Biochemist: The target is a DUF2218 domain-containing protein from Rothia: MSDSAYPALETLTARSRALVATDRPARYAKQLASHFGHKILAEEIADGHRLTFNRDGNFGGYADILVQPLDGADRLILHVYAEDAEKRERLEQVVGGHLERFGEKDGLVVTFTPGD

The starting nanobody, numbered sequentially along its chain, is: QVQLAESGGGLVQAGGSLRLSCAASGRTDGLFSMGWFRQAPGKERDFVAGIQGFDDETYYADSVKGRFTITRDNYKNTLYLQMDSLKPEDTAVYYCKGYQPSDGDYGDEEVWGQGTLVTVSS

Predicted starting complex, target first:
């Protein structure tokens, strides 16, 4: 359990996940984490980074950017954790939209599936 | 807060070359990725070439691969597009694009130049 001023991950019930098809999961994961790390807290975690979305005390949620093996190859996986569906959906738009823009010429598509 | 200005357009014969420049001014330390787009008359604005700020990786539309080269001079904050083996279908207004952080939001905002006309005659 984290000692942070933000809600524990386990208490956030509005969740979604995206499995992003790319031949370069680590490259895009680093780009996404580096980009947001200029604006918000980005912490290393197992297999990737956790972004903490908070602006002026308004907690928006977490996004995890992970590179994990699946079927013999590393895959780029995004998880969103939020207090409610509106915040979850907002983070999906922000994180997914940025990644799609970064990977436009590779045809990256980010589709979040609610739940875990 | 960032402004982009293109130059170097003009009239050129097919098979010829031009070099476009895009000078960035203002708070250029916030620019991330940059690229060139073009818009032919009556058409949508199309991607031509880009360079990622993260690792300087370059990307090209299939129609210009092998003929166009994008480069960036970080010392001068200037983006270049070297256009060789020009064809009449390359005729368009060429635009420079960048991204900068948006104030008060997690997102980025697009920054565009005013465009420079390239006309390739047959």

Every structure here is computed, and each effect on binding reflects a calculated score rather than a measurement.

What does the binder change D108K do in the first trial?

Structural biologist: D108 hydrogen-bonds to target H35 and forms a salt bridge with target K39. Lysine is predicted to diminish binding. No reliable complex emerges, perhaps because like charges replace an attractive pair.

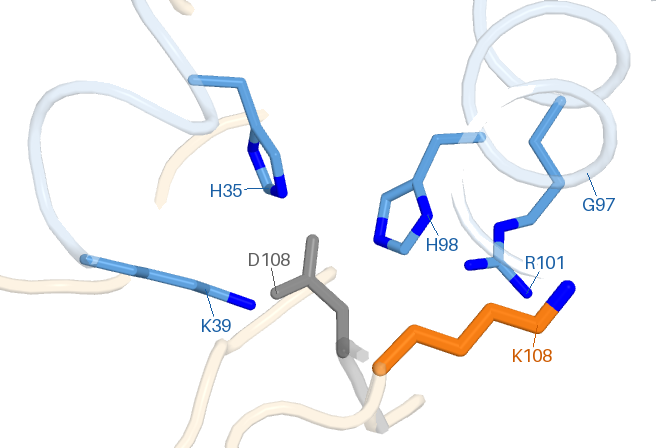
D108K is overlaid on the earlier pose near target H35, K39 and H98, with the old side chain gray, the new orange and target residues blue. In every panel, a dashed line is a polar contact in that particular model; the description keeps to bonds found in a majority of the models.

Biochemist: What about E57Q/D105Q?

Structural biologist: Binder E57 forms salt bridges with target R24 and R27, and binder D105 with target R90. The variant scores below the start. Its placement is uncertain; neutral glutamines cannot keep those bridges, and either loss could matter.

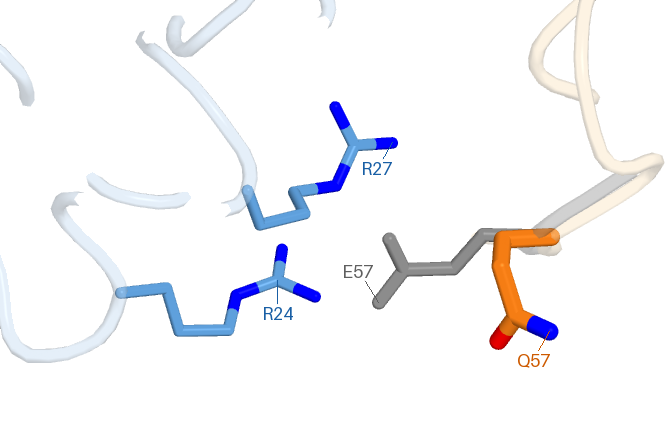
E57Q is overlaid on the earlier pose beside target R24 and R27.

Biochemist: And F54I/G104F?

Structural biologist: F54, in CDR2, rests against target K30, Q31 and S34, while the backbone of G104, in CDR3, hydrogen-bonds to target R55. The pair is expected to hurt. Without a dependable model, lost aromatic surface and added loop bulk are both possible causes.

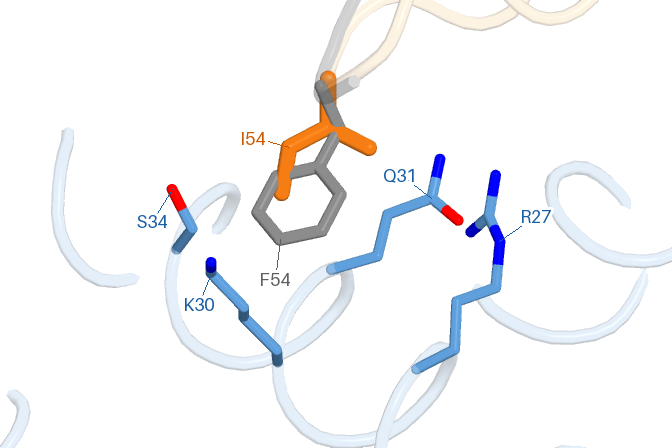
F54I appears with target R27, K30, Q31 and S34.

Biochemist: How does D108V fare?

Structural biologist: This replaces the aspartate that contacts target H35 and K39. It is superior by the score and becomes the baseline. Valine lies against target H98 and R101, whose ring and hydrocarbon stem may suit a compact nonpolar group better than aspartate or lysine.

Elsewhere, binder F32 reaches target H98, binder S33 hydrogen-bonds to target R101's backbone, and binder K97 pairs with target E104. Binder Y106 loses its backbone bond to target K39.

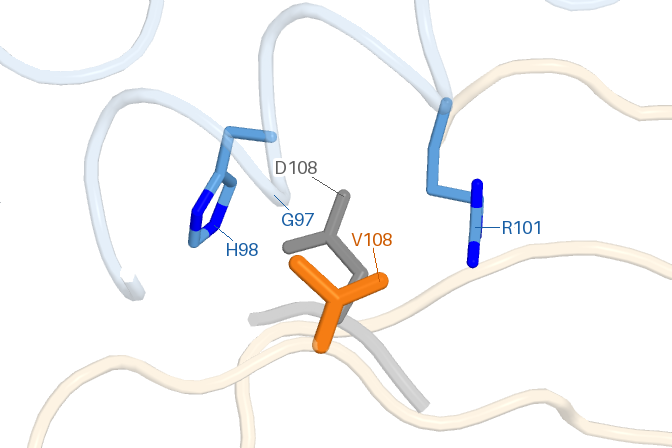
D108V appears near target G97, H98 and R101, with the old binder overlaid on the new pose.

Biochemist: With valine carried forward, what does Y59R do?

Structural biologist: Y59 leans on target K105. Arginine brings a large predicted loss. The binding arrangement is unresolved, but a positive charge beside that lysine plausibly repels it.

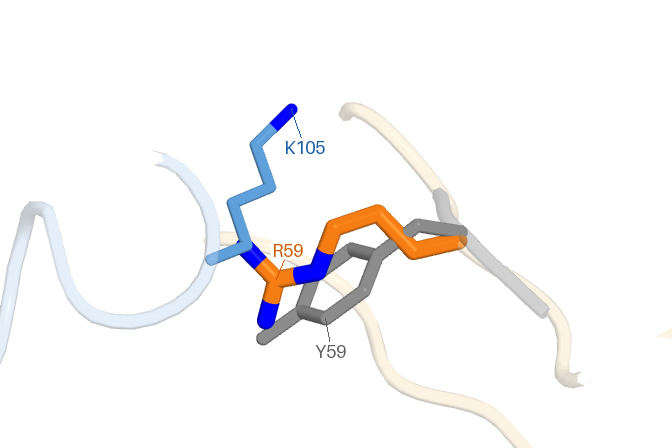
Y59R is overlaid on the earlier pose beside target K105.

Biochemist: What happens with Q52K/Y106F?

Structural biologist: Q52 hydrogen-bonds to the target's Q31 and F102 backbone. Binder Y106 nestles against target I40, F53, R55 and V94, its backbone bonding to target H98. The variant scores far below the baseline. It has no trustworthy pose; lysine may disrupt glutamine's bonds, though the missing tyrosine hydroxyl could contribute.

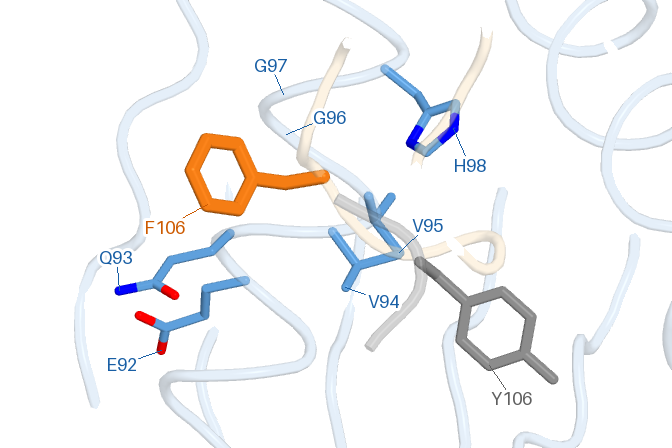
Y106F is overlaid on the earlier pose near target V94, G97 and H98.

Biochemist: And Y99T?

Structural biologist: Y99 lies against target R101 and E104 and hydrogen-bonds to the latter. Threonine is expected to hurt greatly. No clear complex is predicted, probably because it is too short to replace the ring and its distant hydroxyl.

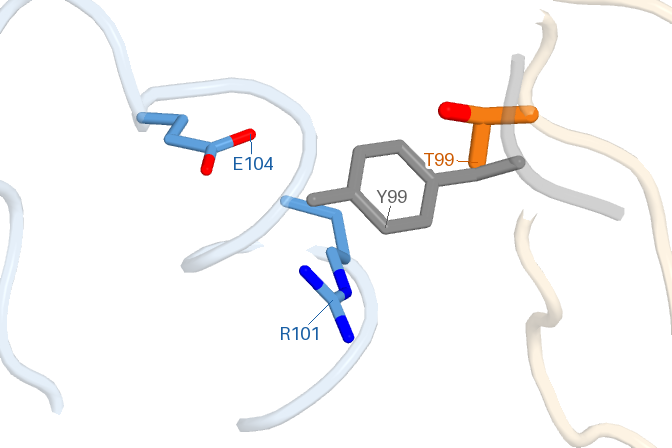
Y99T appears with target R101 and E104.

Biochemist: What comes of F32M/G104L?

Structural biologist: F32, in CDR1, sits among target H35, H98, R101 and F102; binder G104 has its backbone bond to target R55. This pair is far inferior by the score. Its geometry is uncertain, but methionine may fill that site less well than a flat ring, or leucine may strain the loop.

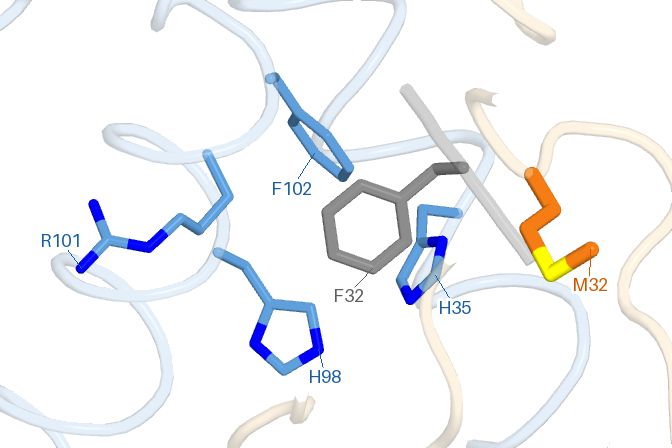
F32M is overlaid on the earlier pose among target H35, H98, R101 and F102.

Biochemist: How about E57N/Y106F?

Structural biologist: E57 pairs with target R24 and R27, and binder Y106 occupies the patch around target F53 and V94. Together the changes are predicted to diminish binding sharply. There is no reliable structure to inspect. Lost salt bridges are a reasonable suspect, but Y106F is again not isolated.

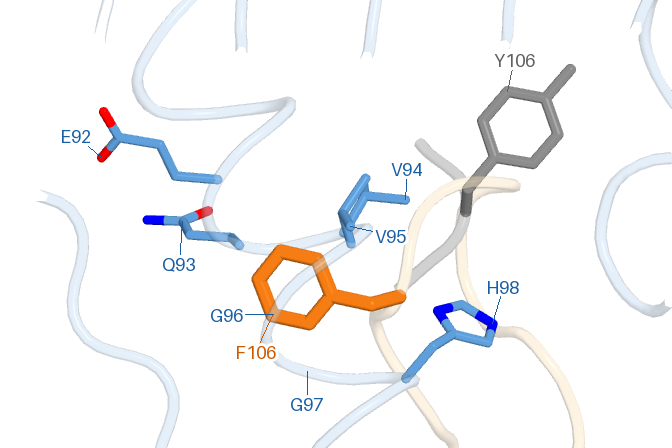
Y106F is overlaid on the earlier pose alongside target E92 through H98.

Biochemist: And F54L/Y99R?

Structural biologist: F54 touches target K30 and Q31, while binder Y99 engages target R101 and E104. The predicted loss is large. The binder cannot be placed with confidence, possibly because two rings disappear and arginine brings positive charge toward target R101.

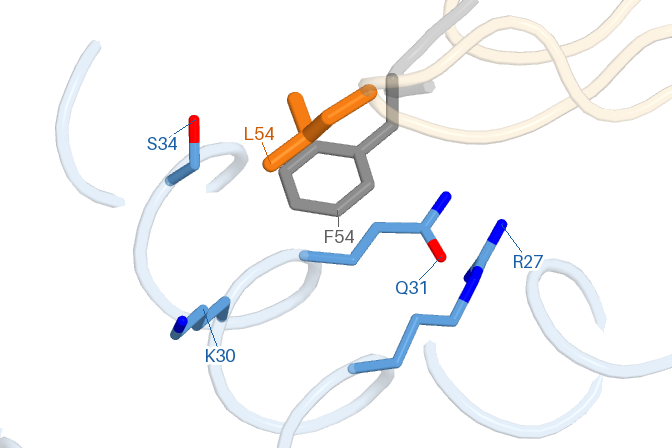
F54L is overlaid on the earlier pose near target K30, Q31 and S34.

Biochemist: What does G104Q/V108N do?

Structural biologist: G104 bonds through its backbone to target R55, and binder V108 contacts target H98 and R101. The result scores far below the baseline. No convincing pose emerges. Polar asparagine may suit valine's site poorly, though the glutamine could share responsibility.

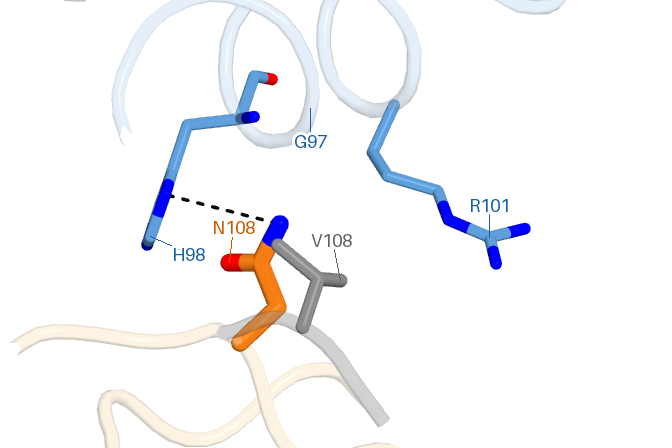
V108N appears with target G97, H98 and R101.

Biochemist: What about P101M/Y106W?

Structural biologist: P101 only grazes target H35, K39 and H98, while binder Y106 rests on target I40, F53, R55 and V94. The pair is predicted to boost binding greatly, and both changes join the baseline.

Methionine settles against target H35, F36, K39 and H98. Tryptophan covers target F53, N54, R55 and V94, keeping the backbone bond to target H98. Binder D29 gains a salt bridge to target K39, and binder D103 and D105 gain backbone bonds to target R55 and R90, respectively. The larger side chains probably fill the interface better, though neither can be credited alone.

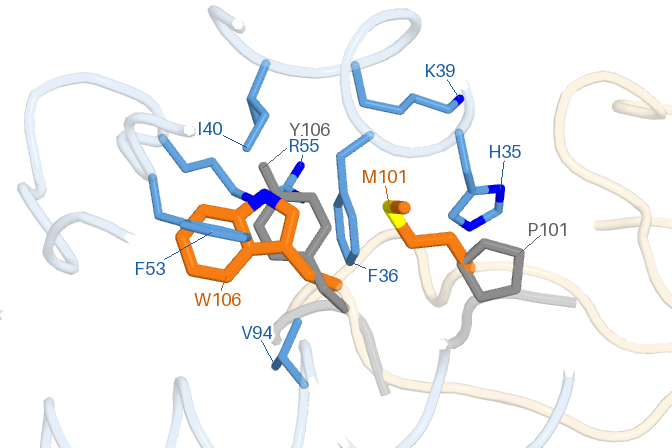
P101M/Y106W appears with target H35, F36, K39, F53, R55 and V94.

Biochemist: How does G53F/E57K compare with that baseline?

Structural biologist: Binder G53 has no consistent target contact, whereas binder E57 pairs with target R24 and R27. The variant is expected to hurt severely. Its pose is unresolved, and charge reversal beside two arginines is the likeliest cause.

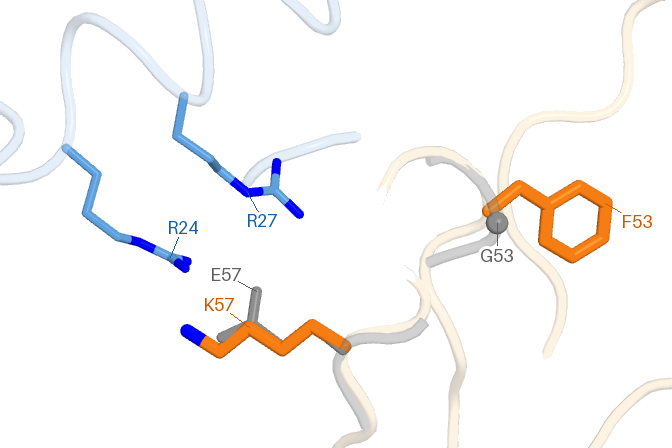
G53F/E57K is overlaid on the earlier pose with target R24 and R27.

Biochemist: And G53F/G104R?

Structural biologist: Binder G53 again lacks a steady partner, and in this baseline G104 only brushes target R55. The variant scores above the baseline and replaces it. Binder R104 makes a backbone hydrogen bond to target R55, while the new phenylalanine finds no lasting contact.

Binder Q52 shifts its hydrogen bond from the backbone of target F102 to that of R101, and now rests against F102. Binder E57 gains packing against target K105 as binder F47 loses it, and binder S33 loses its bond. The loops may be resettling, but the contacts do not clearly explain the gain.

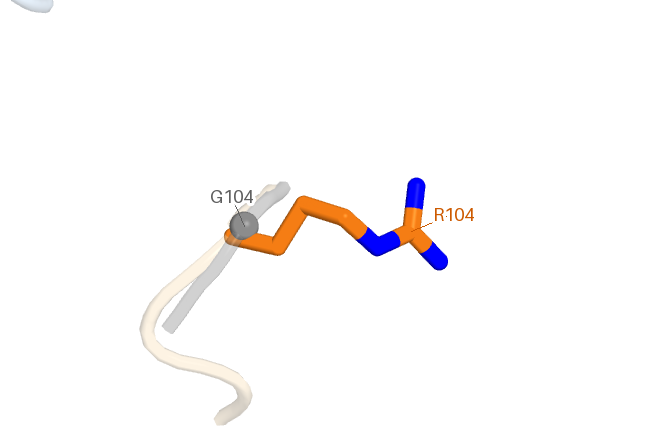
G104R is shown with no target residue close enough to draw.

Biochemist: What happens with M101I/R104Q?

Structural biologist: M101 contacts target H35, F36, K39 and H98, and binder R104 bonds to target R55. The score is essentially unchanged, so the baseline stays. Both replacements keep those contacts, suggesting that another hydrophobic group can serve at 101 and that the backbone bond needs no positive side chain.

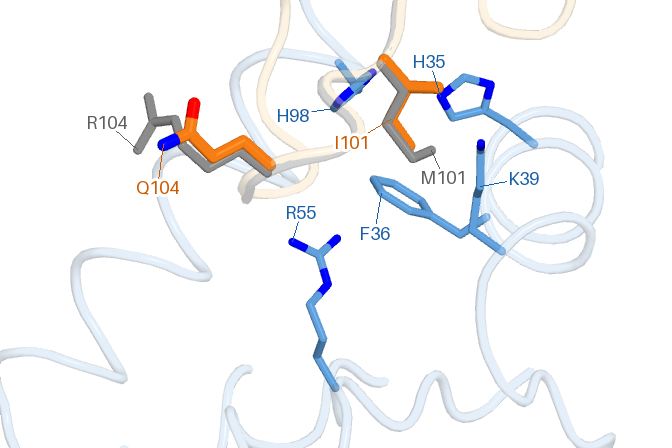
M101I/R104Q appears with target H35, F36, K39, R55 and H98.

Biochemist: And F32H/Y59N?

Structural biologist: F32 touches target H35, H98, R101 and F102. Binder Y59 lies against target E104 and K105, hydrogen-bonding to E104. The variant is inferior by the score and is not kept.

Histidine retains only target H35 and F102, and asparagine only target K105. Binder Q52 and Y99 lose hydrogen bonds to target R101 and E104, respectively. New backbone bonds from binder T58 and G107 to target K105 and H98 apparently cannot compensate.

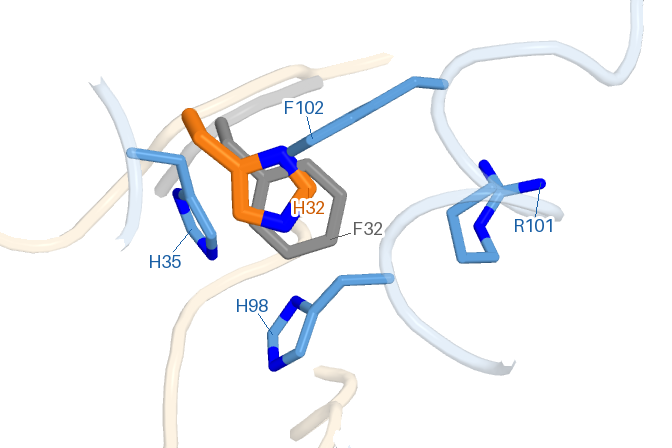
F32H appears with target H35, H98, R101 and F102.

Biochemist: Which design is best overall?

Structural biologist: The one carrying G53F/P101M/G104R/Y106W/D108V, which scores far above the start and has a confidently predicted interface: QVQLAESGGGLVQAGGSLRLSCAASGRTDGLFSMGWFRQAPGKERDFVAGIQFFDDETYYADSVKGRFTITRDNYKNTLYLQMDSLKPEDTAVYYCKGYQMSDRDWGVEEVWGQGTLVTVSS

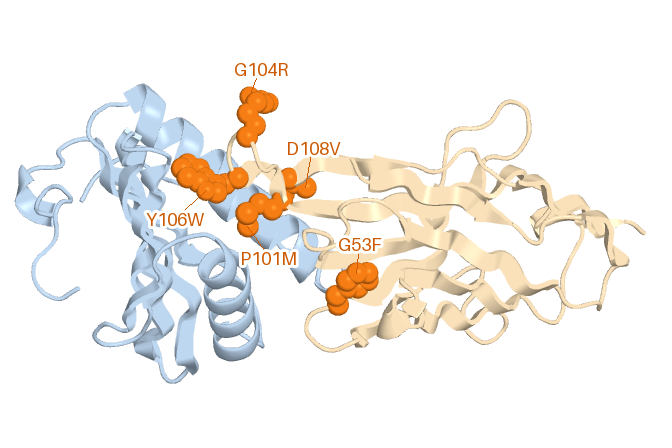
The final complex shows the target pale blue, the binder pale orange and the changed side chains as orange spheres.

Biochemist: What does this target want from a binder?

Structural biologist: The predictions favor nonpolar packing from CDR3: methionine or perhaps isoleucine at 101 against target H35 and F36, tryptophan at 106 against target F53 and V94, and valine at 108 against target H98 and R101. Binder positions 103 and 104 supply backbone bonds to target R55.

They also favor keeping the binder's aromatic F32, F54, Y59 and Y99, its hydrogen-bonding Q52, and its acidic D55 and E57 facing the target's R24/R27 patch. Single changes support Y59, Y99 and V108; the other preferences rest on paired changes or modelled contacts.

They argue against shrinking those rings, removing the negative charge at 57, or placing positive side chains at 57, 59 or 108, near the target's own arginines and lysines.